Reading changes in a nanobody against a Thermotogae endoribonuclease

Target, an endoribonuclease from Thermotogae: MKKIHNPEGVPQPIGPYSISNIFENLIFLSGQLPVENGELIKGDIKKETELIIKNIKTILETAGSSLDCVLKTTVFLKNMDDFGDMNEIYGKYFKNNPPARSAIQVAKLPKDSDIEIELIAYKK

Starting nanobody, numbered sequentially along the chain: EVQLVESGGGLVQPGGSLRLSCAASGSISSISAMAWYRQAPGKGRELVAGILYDGSTNYADSVKGRFTISRDNAKNTLYLQMNSLRPEDTAVYYCAFEEDAYAPPNAIDYWGQGTLVTVSS

Predicted starting complex, target first:
Amino acid sequence: MKKIHNPEGVPQPIGPYSISNIFENLIFLSGQLPVENGELIKGDIKKETELIIKNIKTILETAGSSLDCVLKTTVFLKNMDDFGDMNEIYGKYFKNNPPARSAIQVAKLPKDSDIEIELIAYKK
Amino acid sequence: EVQLVESGGGLVQPGGSLRLSCAASGSISSISAMAWYRQAPGKGRELVAGILYDGSTNYADSVKGRFTISRDNAKNTLYLQMNSLRPEDTAVYYCAFEEDAYAPPNAIDYWGQGTLVTVSS
């Protein structure tokens, strides 16, 4: 019934979570951090947002989905003052028929990251 | 902050055993998960075995019943006991430490440099 989906070339996590889970045609994706070549990027929210969305796109495509199939995003920001810059980049990828969205400021993110994005999508 | 050094790799015949060690230097008080990964030639790194701060473990299906992960907190050392080794277990083995078990993939905080295990006749 529920199926775990790990993208090609991404190591299975150590912790008690899946990269994504698929139930019927719904995809539940774990929160993504702005990682490039194994390193967490900090201090540049526009680059960080774009990295996360590109990583999300790759994960969704390996699951038979796409950015156009995203239903809901949740954006976690360390600092809400970054919202405008985050939103500028976010809008480049989610302009047409955008998903439902929550955006919130949090006290701290894993790895002391500036941003994390999770989402729900569907398979084509 | 944390530096990881693996040891215990080598050449072994099928059916043999090896014990890998990963010594950590620096403070590991923030580490919530520890694991062994391996990488065969031309392949990506795969999780072999993991252990969380509460002691719970997980294993790749290919090694269940043959490999045992353990740690010695007094020595800041992670171990992998590998029994009934097969040629398919040939790989460079890496230890990995993670500060937040919730981190997404490719966000492992500390990697060792790797130790080669070769299983052949």

Nothing here is measured in a lab: every structure and outcome is a computer prediction.

Round 1 tries N58S/P104N/N106P on the starting design, the first parent. In CDR2, N58 hydrogen-bonds to the backbone of target I14; in CDR3, P104 rests against target Q32 and L33, and N106 grazes V10 and V35. Is the variant better, worse or tied?

Prediction: Better, and it becomes the parent. The binder repositions. S58 bonds to target P13's backbone, N104 meets Y17 and bonds to the backbones of G31 and L33, and P106 lies against I14. Pairing exposed backbone and covering a hydrophobic side chain may both help, but the changes share the credit.

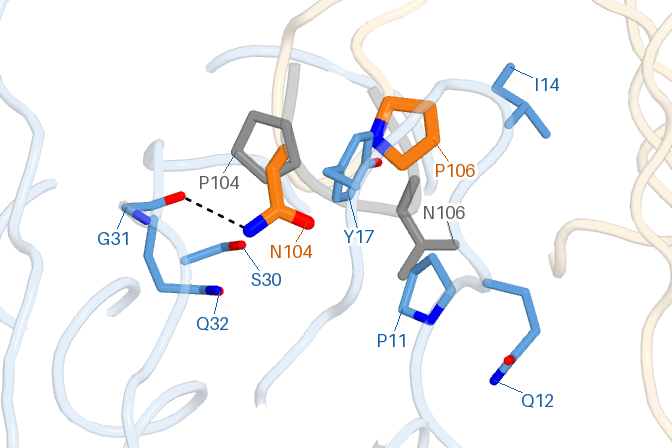
P104N/N106P near target I14, Y17 and G31, with old side chains gray, new ones orange and target residues blue. Throughout, dashed lines are the polar contacts of just the one model drawn; the text goes by what most predictions agree on, which may be fewer bonds.

Round 2 tries S58F/Y102R/D109G. S58 bonds to target P13; in CDR3, Y102 leans on target P16 and D109 forms a salt bridge with K111. Which way would modelled binding move?

Prediction: Far downward. No reliable pose emerges. Losing the salt bridge is one plausible cause among several.

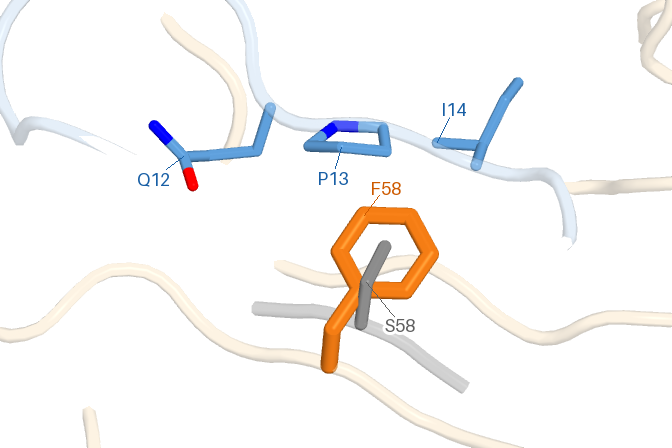
S58F beside target Q12, P13 and I14.

Round 3 tries S58D/N104V, replacing the residues that bond to target P13 and G31. Is predicted binding better afterward?

Prediction: No, worse. D58 finds no stable contact, and V104 keeps target Y17 and L33 but loses G31. Neither new side chain can donate a hydrogen bond to a backbone carbonyl, which may explain the decline.

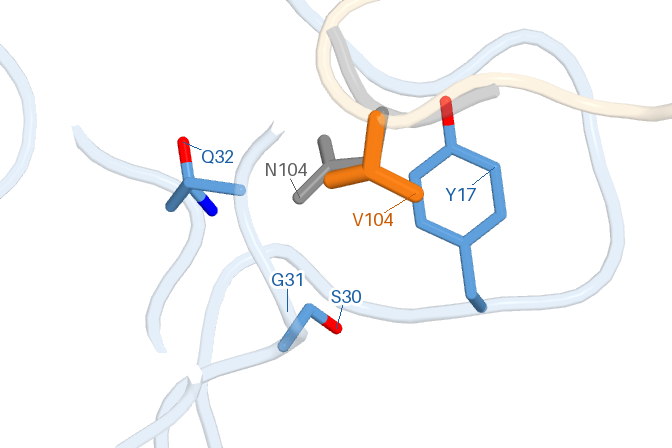
N104V near target Y17, S30, G31 and Q32.

Round 4 tries P106L, where the proline lies against target I14. True or false: computed affinity rises.

Prediction: False; it falls. L106 only skims target I14, V35 and G38, and binder A103 loses its backbone bond to Y17. Leucine is also hydrophobic, so proline's contribution may be its compact ring and its hold on the loop's shape.

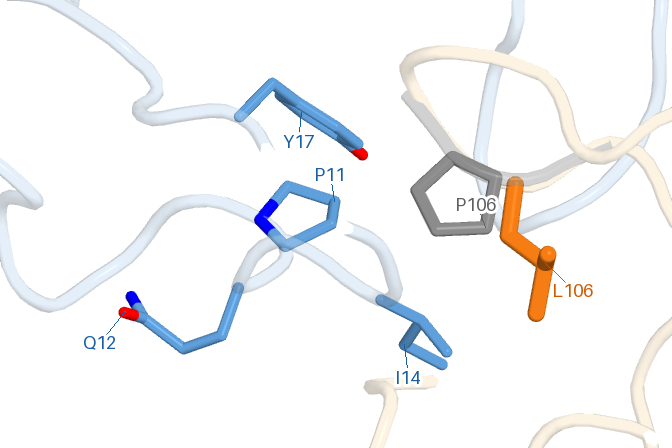
P106L near target P11, Q12, I14 and Y17.

Round 5 tries A107V. This CDR3 alanine touches target K111 and bonds to it through its own backbone. Better, worse or a tie?

Prediction: Worse. V107 touches target L40 and K111, but the hydrogen bond disappears. A branched side chain probably nudges the backbone out of position.

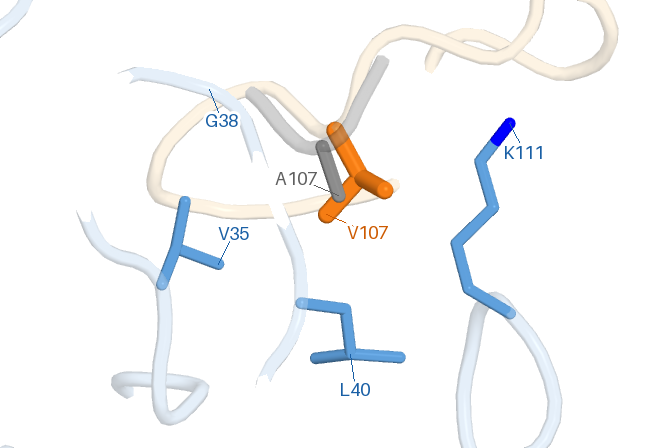
A107V among target V35, G38, L40 and K111.

Round 6 tries L52I/N104R. CDR2's L52 sits against target G15, while N104 engages Y17, G31 and L33. If the parent acquires both, where does modelled binding go?

Prediction: Downward. I52 moves to target I14, and R104 keeps the asparagine's partners while adding S30 and a salt bridge to E116. These contacts do not explain the loss.

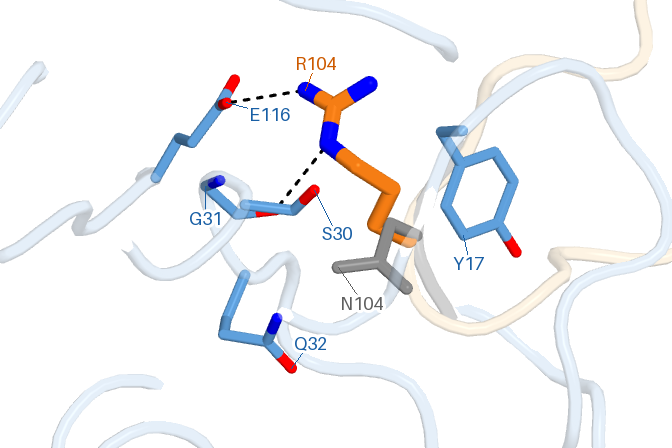
N104R with target Y17, G31 and E116.

Round 7 tries Y59S, at a CDR2 tyrosine that just brushes target Q12. Does predicted binding improve?

Prediction: No, it is about the same, and the parent stays. Serine brushes Q12 too, so the ring appears to contribute little.

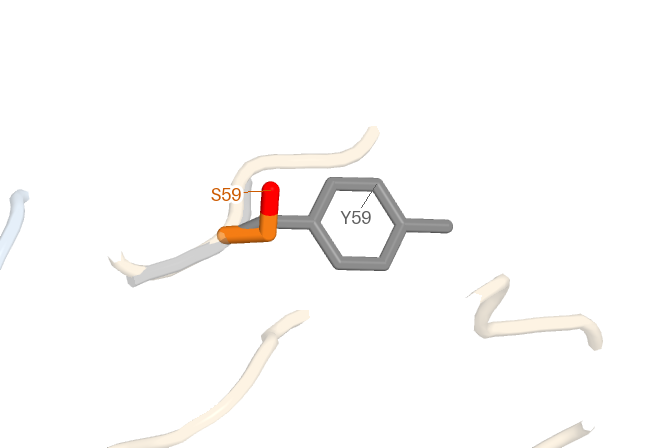
Y59S, with no target residue near enough to draw.

Round 8 tries D109L, at the aspartate paired with target K111. True or false: this boosts computed affinity.

Prediction: False; it drops sharply, with no dependable pose. Leucine cannot balance the lysine's charge, and this lone change suggests that the salt bridge is an anchor.

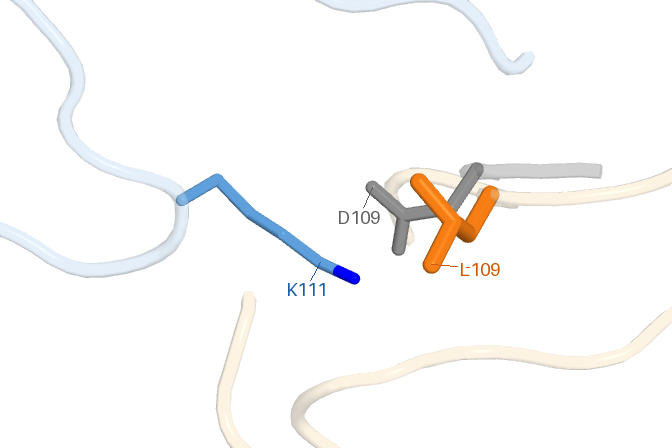
D109L beside target K111.

Round 9 tries L52I/Y102L. The old residues rest on target G15 and P16, respectively. Would you tag it better, worse or tied?

Prediction: Better, and this is the new parent. I52 covers both target I14 and G15, while L102 only grazes G15, P16 and Y17. Isoleucine may fit this nonpolar stretch more closely, but L52I also appears in round 6, which fares worse, and neither change is tested alone.

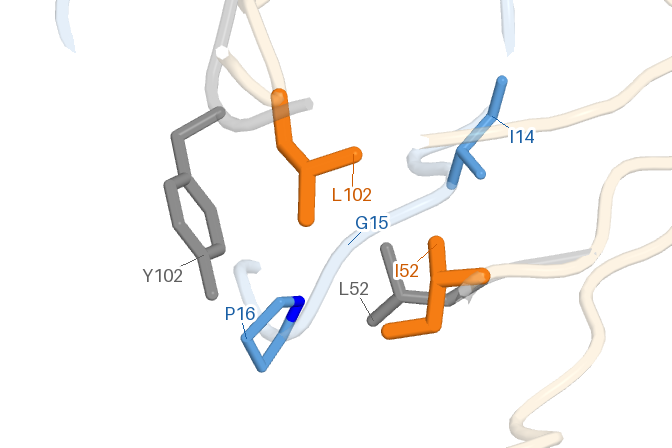
L52I/Y102L along target I14, G15 and P16.

Round 10 tries D109R, again at the salt bridge to target K111. In which direction would modelled binding move?

Prediction: Steeply downward. R109 hardly reaches the lysine, and the two positive charges probably repel. Binder E98 forms a salt bridge with K111 instead, without rescuing the design.

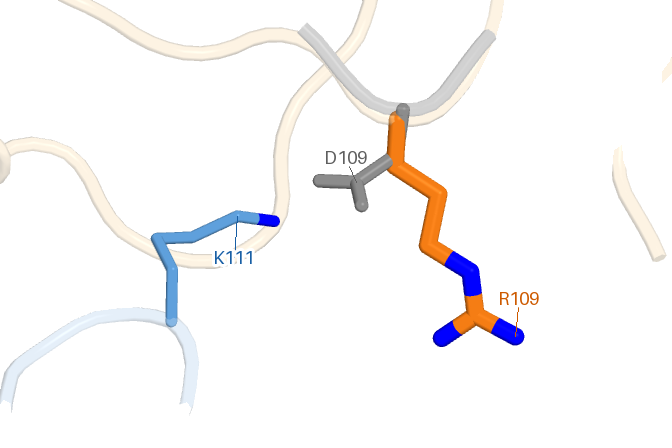
D109R beside target K111.

Round 11 tries E98Q/E99W/D109Q in CDR3. All three old residues face target K111: E98 with a light touch, E99 with a bond from its backbone, and D109 with its salt bridge. Is predicted binding better?

Prediction: No, far worse, and the pose is unreliable. Removing three negative charges near the lysine is a likely cause, though their separate effects are unknown.

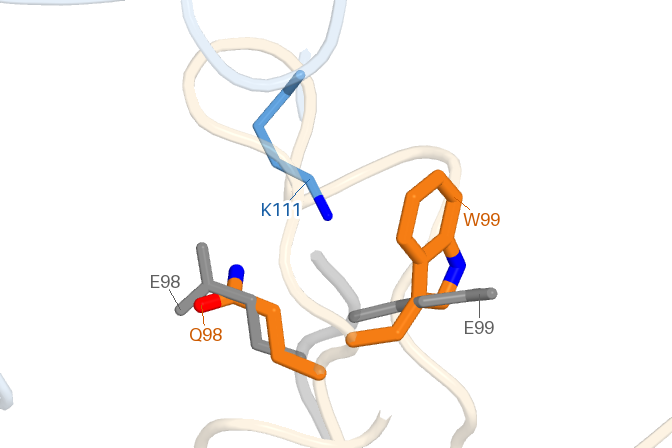
E98Q/E99W near target K111, with the variant laid onto the parent's pose.

Round 12 tries A35G/E98D/A101P. CDR1's A35 grazes target I14, E98 grazes K111, and CDR3's A101 sits against K111. True or false: computed affinity goes up.

Prediction: False; it goes down. D98 gains a salt bridge to target K111, but P101 leaves that lysine and G35 has no lasting contact. Binder E99 also loses its bond to K111. Another charge pair apparently cannot offset the disturbed fit.

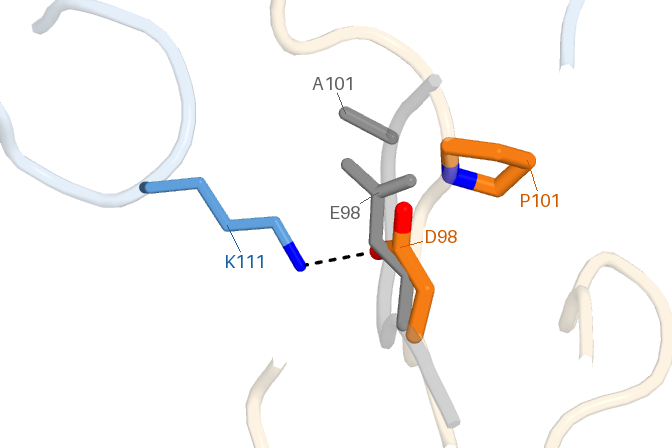
A101P/E98D near target K111, with the old binder laid onto the new pose.

Round 13 tries I108M. This CDR3 isoleucine touches target G38, and their backbones share a hydrogen bond. Better, worse or tied?

Prediction: Better, so it becomes the parent. M108 keeps the backbone bond, and neighboring A107 now nestles against target V35 and L40, although binder E99 and W111 lose hydrogen bonds. The unbranched methionine may help indirectly by letting the loop settle.

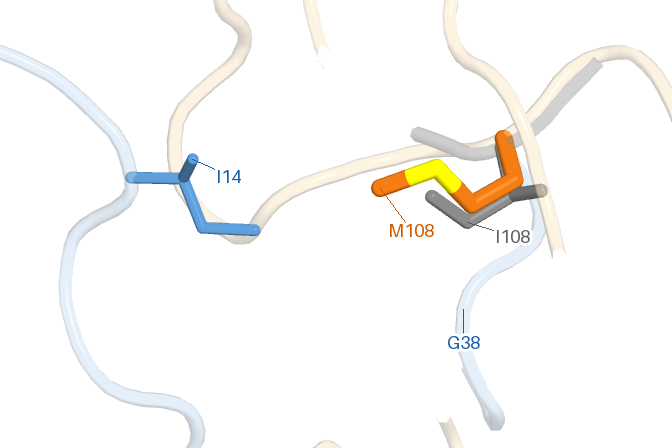
I108M near target I14 and G38.

Round 14 tries N104P, restoring the starting residue where asparagine engages target Y17, G31 and L33. Which way does modelled binding go?

Prediction: Downward. P104 keeps target Y17 and L33 and touches S30, but has no donor for G31. Binder A103 also loses its bond to Y17. This supports a role for asparagine's amide, though round 6 suggests that bonding to G31 is no guarantee.

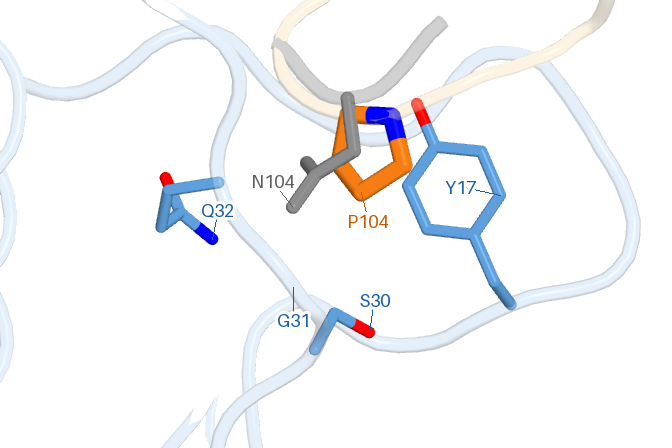
N104P near target Y17, S30, G31 and Q32.

Round 15 tries S58K/L102Y/N104D. S58 bonds to target P13, L102 skims I14 through Y17, and N104 bonds to G31 and L33. Is the variant expected to bind better?

Prediction: No, much worse. K58 touches target P13 and I14 without a hydrogen bond, Y102 grazes P110, and D104 retains only Y17. The lost bonds to target backbone probably matter; aspartate has asparagine's shape but lacks its donor.

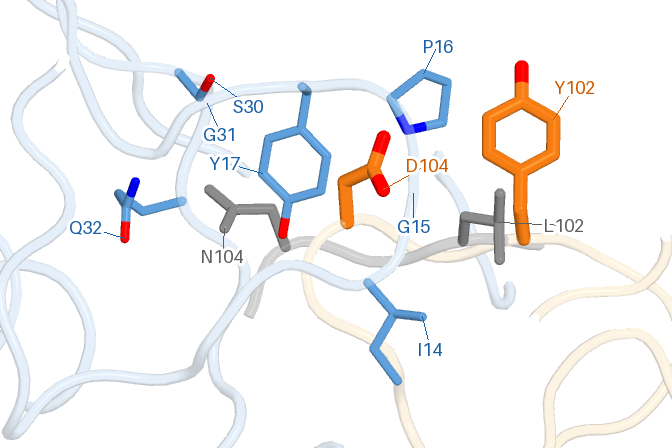
N104D/L102Y near target I14 through Y17 and S30 through Q32.

Round 16 tries S58W/A107W/D109E. S58 bonds to target P13, A107 touches V35 and L40 and bonds to K111, and D109 pairs with K111. True or false: predicted affinity increases.

Prediction: False; it falls a long way. W58 reaches target G15 and P16, W107 spreads across V35, G38 through L40 and K111, and E109 keeps the salt bridge. However, binder framework residues Y37 and R45 lose contacts with target N37 through E39. The tryptophans may wedge the surfaces apart, but no change is isolated.

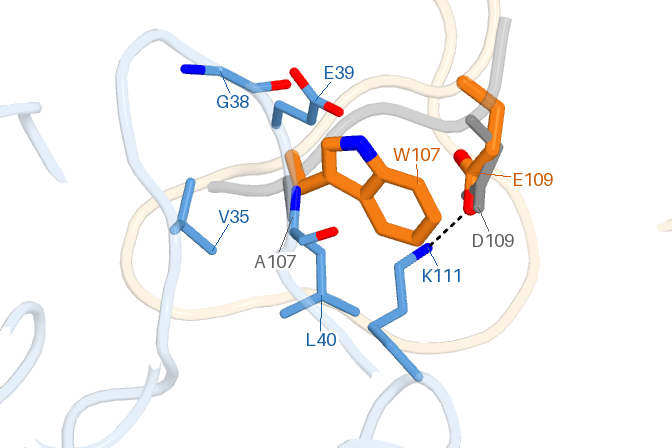
A107W/D109E near target V35, G38, E39, L40 and K111.

Round 17 tries A103S. This CDR3 alanine touches target K111 and bonds through its backbone to Y17. Which tag fits: better, worse or tie?

Prediction: A tie, leaving the parent in place. Serine keeps both interactions, probably because it is small and the bond needs only the backbone.

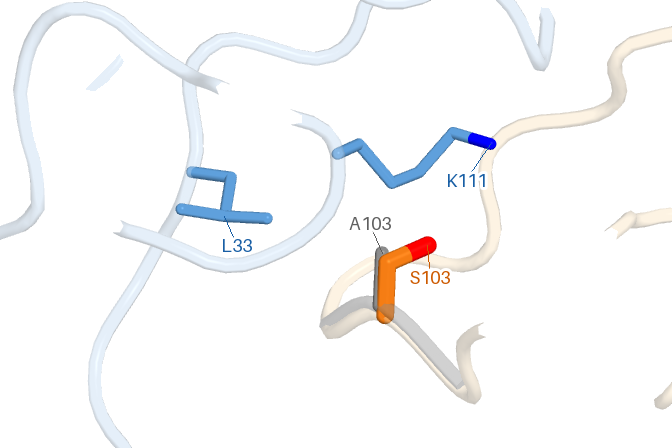
A103S near target L33 and K111.

Round 18 tries E98S/P106R. E98 rests against target K111, and P106 against I14. Where would modelled binding head?

Prediction: Far downward. S98 bonds to target K111, while R106 leaves I14 for G31, L33 and a salt bridge with E116. The binder shifts, and S58 loses its bond to P13. The new polar contacts seem to come at the expense of the earlier fit, though either change could contribute.

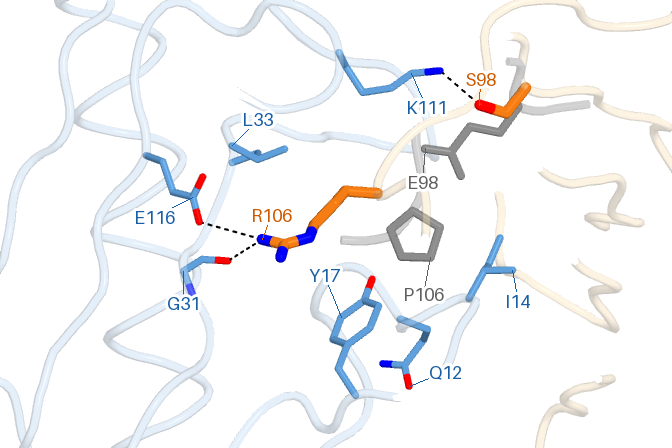
P106R/E98S with target I14, G31, L33, K111 and E116.

The best design overall comes from round 13 and carries L52I/N58S/Y102L/P104N/N106P/I108M. It is predicted to be far better than the start, with a confidently modelled interface.

Final nanobody: EVQLVESGGGLVQPGGSLRLSCAASGSISSISAMAWYRQAPGKGRELVAGIIYDGSTSYADSVKGRFTISRDNAKNTLYLQMNSLRPEDTAVYYCAFEEDALANPPAMDYWGQGTLVTVSS

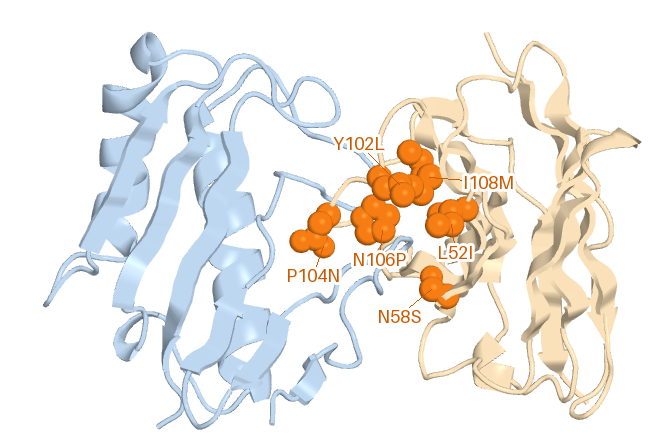
The final complex, with the target pale blue, the binder pale orange and side chains that differ from the start as orange spheres.

For this target, the predictions most clearly favor a negative charge at binder position 109, facing target K111. Every variant without it fares far worse, and aspartate is the supported choice. They also favor nonpolar cover for target P11, I14 and G15, supplied by binder L47, I52 and P106. Exposed target backbone suits modest hydrogen-bond donors: asparagine at 104 for G31 and, less certainly, serine at 58 for P13.

In the rest of CDR3, the predictions favor proline at 106, alanine at 107 against target V35 and L40, and methionine at 108, whose backbone pairs with G38. Position 103 accepts alanine or serine, and 59 in CDR2 tolerates serine. The framework completes the modelled interface, with binder Y37, R45 and W111 meeting target N37 through E39. The predictions argue against added bulk at 58, 106 and 107, and against pursuing extra salt bridges: both arginines that reach target E116 belong to variants that fare worse.